Biochemist: How does a small protein cover exposed leucines and isoleucines while also satisfying the charges and backbone groups around them? That is the problem posed by this site on an Rrf2 family transcriptional regulator from Enterobacteriaceae.

The target is: MIIASRHEAAFEILCALNSTDITPVSELTIKTGRCNSAIEQVMSPLRRAGLVESLRGPGGGYRMTRPLTQINVSDLINALDTNHVNKRNTGLLAALMPQIQLTPLSDLADRLASAGGAA

The starting 69-residue minibinder is: NPINVEELSDAEVEERAIEGTLEAADEDAPPLSDEAYDLVDRASQEFIRRVGRREAQRRFLDRLARFLA

Structural biologist: All structures and binding outcomes here are computed predictions, not measurements. Each trial mutates the best design so far, the incumbent, and is compared with it.

Biochemist: What happens to binding with Q57R and L68Y?

Structural biologist: Predicted binding decreases. R57 keeps glutamine's contact with target Q99 and adds hydrogen bonds, but brings positive charge near target R111. Y68 keeps leucine's contacts with target H7, E8 and F11 and reaches I2 and L108. Repulsion or extra bulk may outweigh those gains.

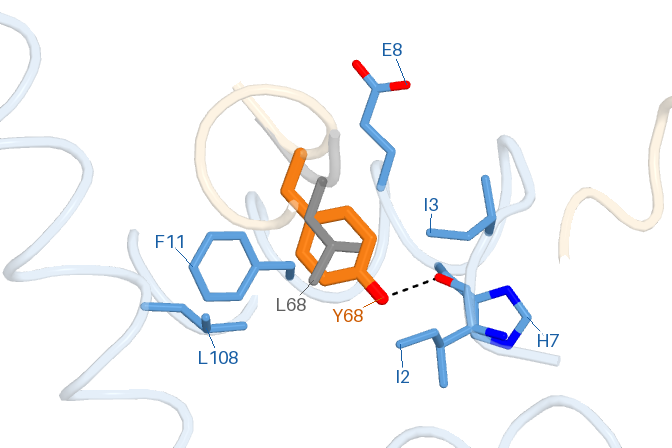
L68Y near target H7, E8 and F11, with the old side chain gray, the new orange and target residues blue. The close-ups each come from a single predicted structure, whose polar contacts are dashed; only those that persist from model to model count as bonds in the text.

Biochemist: Do R66D and L68E give better affinity than the incumbent has?

Structural biologist: No, far poorer predicted affinity, and no reliable binding geometry. R66 only grazes target L112, whereas L68 rests against target E8 and F11. A carboxylate beside an acid and an aromatic ring is a plausible cause.

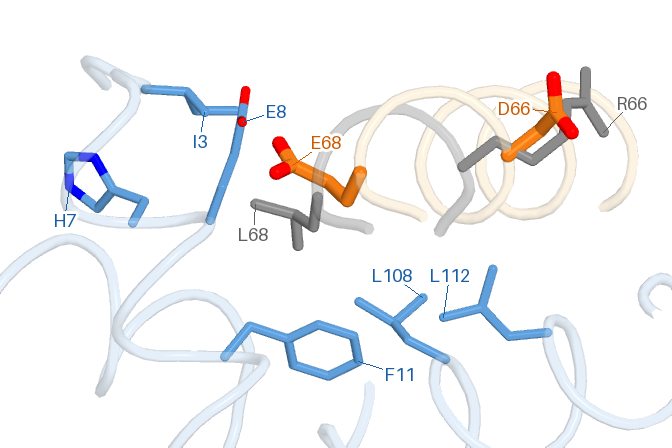
L68E and R66D overlaid on the earlier pose, near target E8, F11 and L112.

Biochemist: Is the D26S, A56V variant a weaker or stronger partner?

Structural biologist: Stronger, by prediction, so it becomes the incumbent. In the loop, D26 only skims target I3 and A4, while S26 makes a backbone hydrogen bond with target K87. In helix 3, A56 hardly reaches target L96, while the larger valine meets L92. Either could help, although binder I18 and F47 lose that leucine.

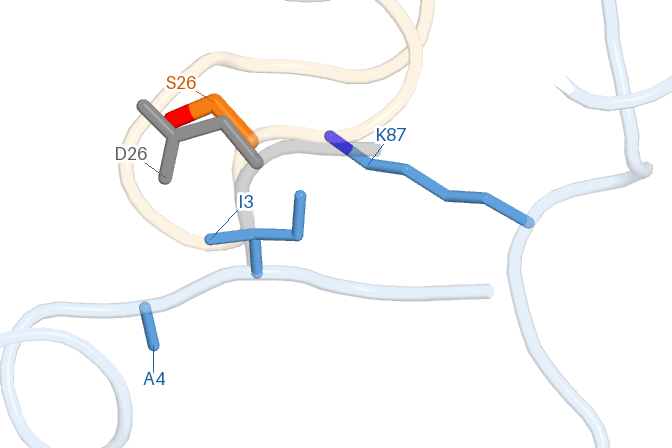
D26S with target I3, A4 and K87.

Biochemist: Are L64E and A65M likely to hurt the interaction?

Structural biologist: Yes, severely in the prediction, which finds no dependable complex. L64 lies near target I3 and I100, and A65 fits against target L108 and L112. Burying a charge or crowding that fit could dislodge helix 3.

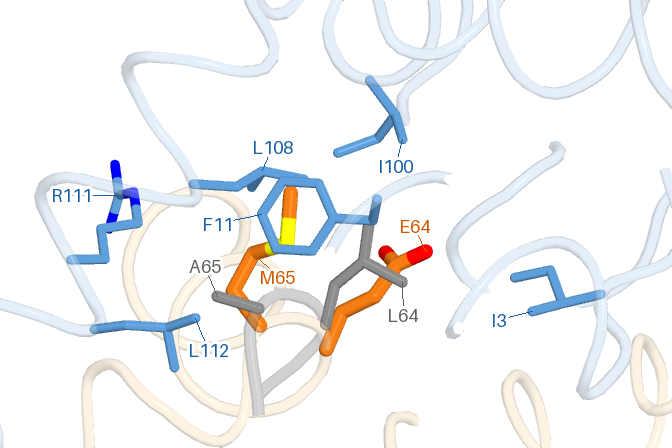
A65M and L64E overlaid on the earlier pose, near target I100, L108 and L112.

Biochemist: Would T21S with Q57L loosen the binder's grip?

Structural biologist: No, its modelled grip tightens, and both carry forward. In helix 1, S21 keeps threonine's hydrogen bond to the target L92 backbone while giving up contact with L93. L57 still meets target Q99 and adds L96, a sensible nonpolar partner. Their contributions cannot be separated.

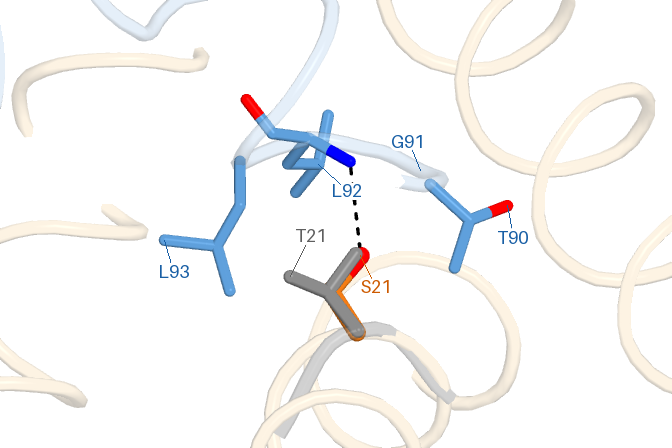
T21S with target G91, L92 and L93.

Biochemist: What do N1S and F67R do to binding?

Structural biologist: Computed binding increases, making this the incumbent. Position 1 has no persistent target contact either way. R67 lies against target I3, as phenylalanine does, and adds a salt bridge to target E8. Arginine's long, charge-tipped chain suits both neighbors and probably explains the gain, though it is not tested alone.

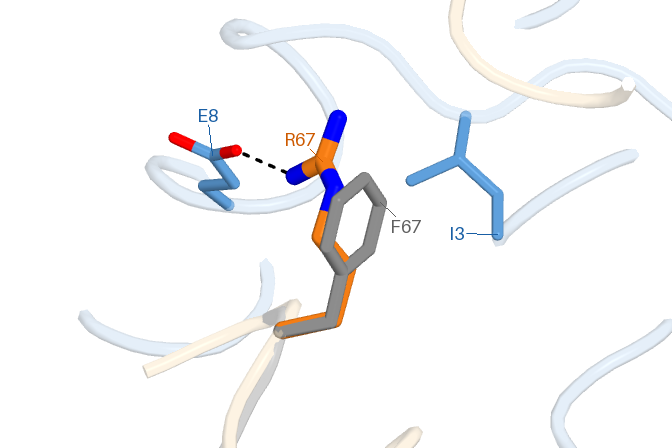
F67R with target I3 and E8.

Biochemist: Does affinity improve with D41E and R53V?

Structural biologist: No, predicted affinity is far poorer. In helix 2, E41 keeps aspartate's hydrogen bond to the target G91 backbone and touches T90. Valine, however, cannot replace arginine's bond to the target A95 backbone, and binder S21 loses its bond to target L92. Those losses may be responsible.

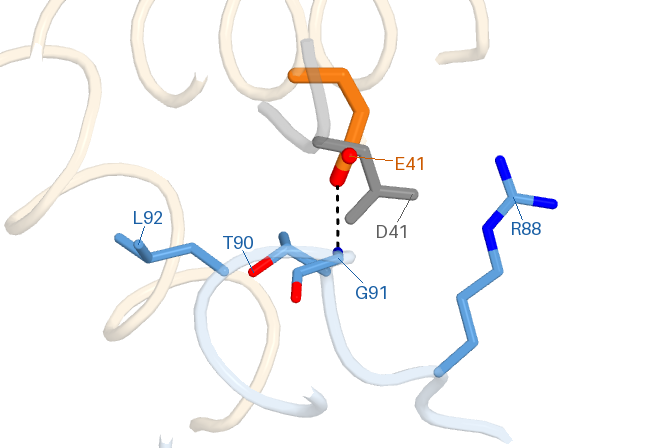
D41E with target T90, G91 and L92.

Biochemist: Do R53L and L68Q make a weaker or stronger partner?

Structural biologist: Much weaker, the prediction suggests, with no trustworthy placement. The mutations remove the side chain that bonds to target A95 and put a polar amide where leucine covers target H7 and F11. Either could be costly.

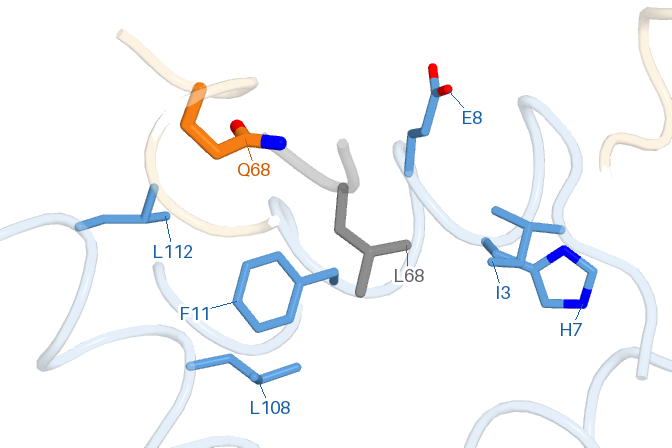
L68Q overlaid on the earlier pose, near target H7, E8 and F11.

Biochemist: Is E27K with R67K likely to harm binding?

Structural biologist: Yes, harm is predicted. K27 retains the loop's backbone pairing with target I3, but replaces glutamate's salt bridge to target R6 with a like-charge encounter. K67 loses arginine's contact with target I3 and its bridge to E8, suggesting that positive charge alone is insufficient there.

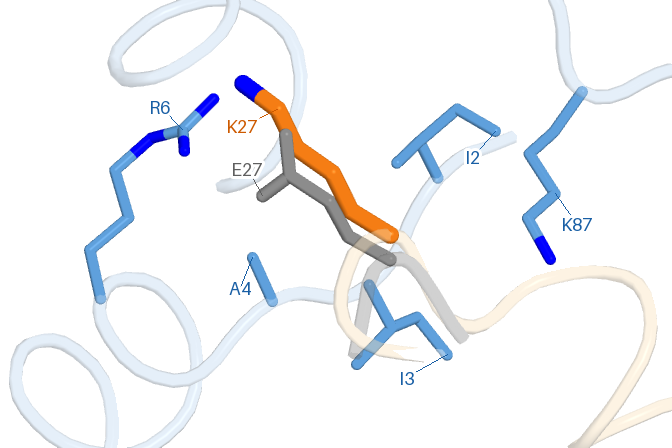
E27K with target I3, A4 and R6.

Biochemist: Would a D41Y, L64I variant lose grip?

Structural biologist: Yes, its predicted grip loosens greatly. Tyrosine gives up aspartate's hydrogen bond to the target G91 backbone and offers little packing in return. Position 64 only brushes the target with either side chain, so the missing bond seems the likelier cause.

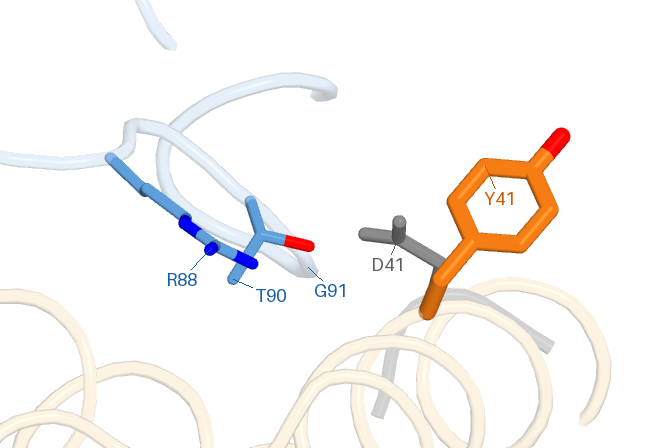
D41Y with target R88, T90 and G91.

Biochemist: How does binding respond to S21F and A24D?

Structural biologist: It drops sharply in the prediction. F21 reaches target I3, L93, M97 and I100, but forfeits serine's bond to target L92. D24 loses alanine's contacts with target K87 and T90, and binder F60 leaves target L92. The binder appears to shift, and the new packing seemingly cannot compensate.

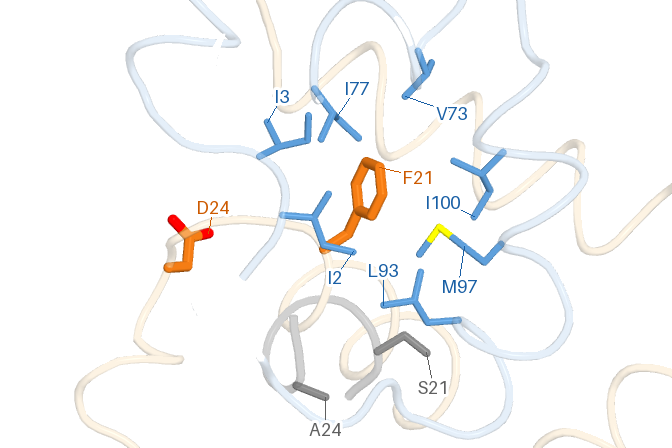
S21F and A24D near target I3, L93 and M97, with the old binder overlaid on the new pose.

Biochemist: Do A25W and S44F beat the incumbent's affinity?

Structural biologist: No, computed affinity is far poorer. W25 trades alanine's packing and backbone pairing with target I3 for contact with M97. F44 meets target L93 and L96 but lacks the hydroxyl that bonds to the L92 backbone. Both positions probably need small residues for a close approach.

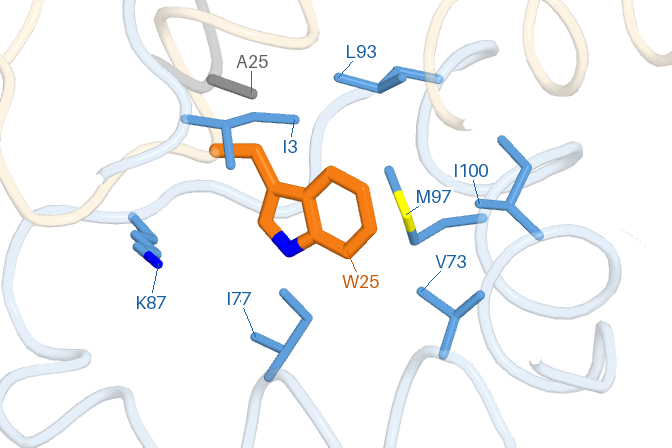
A25W with target I3, L93 and M97.

Biochemist: Is the binder weaker or stronger with A24L and L68N?

Structural biologist: Far weaker, as modelled. L24 loses alanine's backbone hydrogen bond with target K87, and N68 only skims target F11, where leucine packs against both H7 and F11. Binder E27 also loses its bridge to target R6, suggesting a wider disturbance.

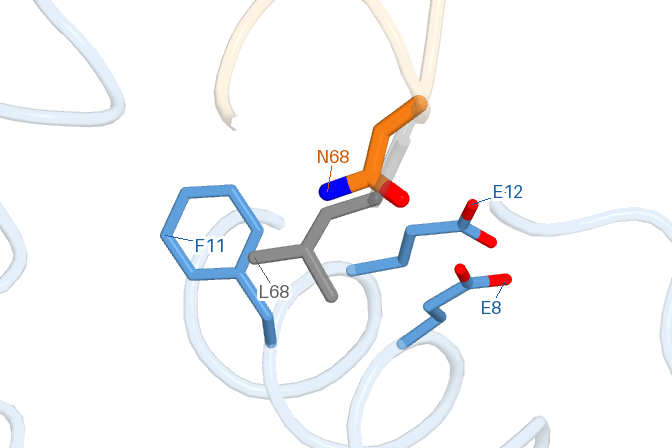
L68N near target E8, F11 and E12, with the old binder overlaid on the new pose.

Biochemist: Should E23D and L61D be expected to hurt?

Structural biologist: Yes, the predicted damage is large, and no credible arrangement emerges. E23 has no lasting target contact, but L61 sits against target T103, L108 and R111. Swapping that leucine for a short, charged side chain probably strips important packing.

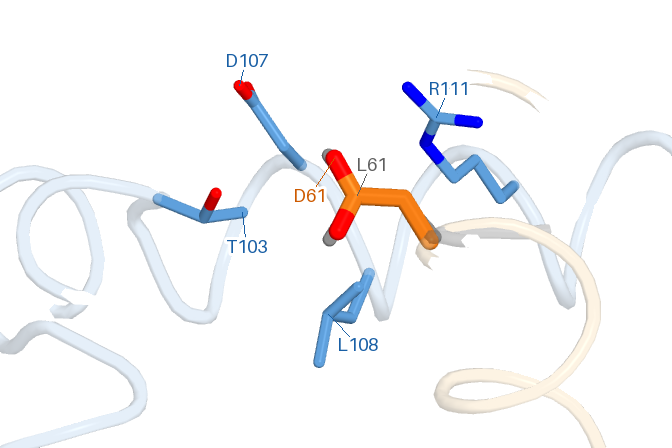
L61D with target T103, D107, L108 and R111.

Biochemist: Would the grip slacken with A65H and R67L?

Structural biologist: Yes, the computed grip is much looser. H65 touches target R111 and L112 but loses alanine's contact with L108. L67 keeps target I3 but cannot form arginine's salt bridge to E8. Poorer fit and lost charge pairing may both contribute.

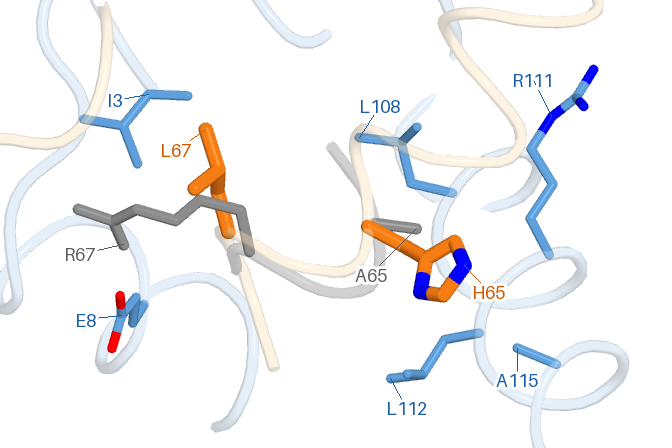
A65H and R67L with target I3, E8, L108 and L112.

Biochemist: What happens to binding with E27Y and R58I?

Structural biologist: Predicted binding decreases. Y27 preserves the backbone pairing with target I3 and adds contact with V85, but sacrifices the salt bridge to R6. Position 58 keeps its backbone hydrogen bond to target R111, so losing the acid is the more plausible cause.

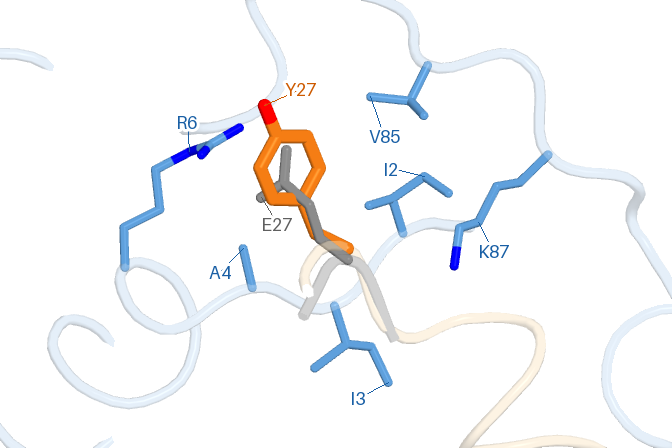
E27Y with target I3, R6 and V85.

Biochemist: Which design comes out best overall?

Structural biologist: The one carrying N1S, T21S, D26S, A56V, Q57L and F67R. It is predicted to bind far better than the start, with a confidently modelled interface.

Its sequence is: SPINVEELSDAEVEERAIEGSLEAASEDAPPLSDEAYDLVDRASQEFIRRVGRREVLRRFLDRLARRLA

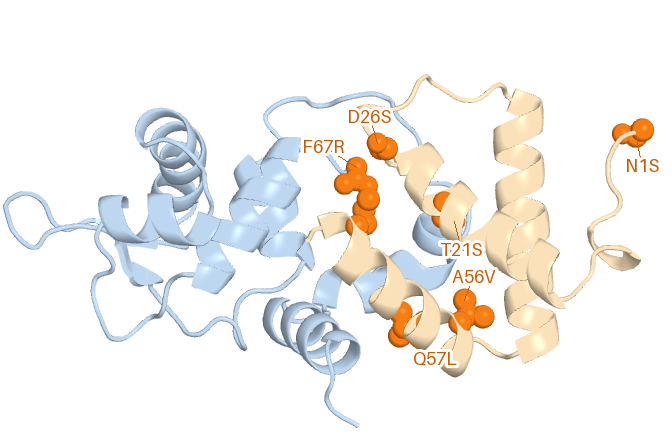
The final complex, with the target pale blue, the binder pale orange and side chains that differ from the start as orange spheres.

Biochemist: What does this target want from a binder?

Structural biologist: The predictions favor nonpolar coverage from helix 3: binder V56, L57 and F60 over the target patch of L92, L93 and L96, binder L61 and a small A65 against target L108, and binder L68 on target H7 and F11. They favor compact polar side chains at binder S21, D41 and S44 to bond with the target backbone at G91 and L92, and binder R53 to reach that of target A95. Alanines at binder 24 and 25 appear to permit close backbone contact. Charges are best paired, with binder E27, D62 and R67 facing target R6, R111 and E8, respectively.

Because the mutations come in pairs, these individual preferences are inferences. The predictions disfavor aromatic bulk at the small positions near the target backbone, acids or polar amides in place of helix 3's leucines, and broken salt bridges, even when new contacts appear in exchange.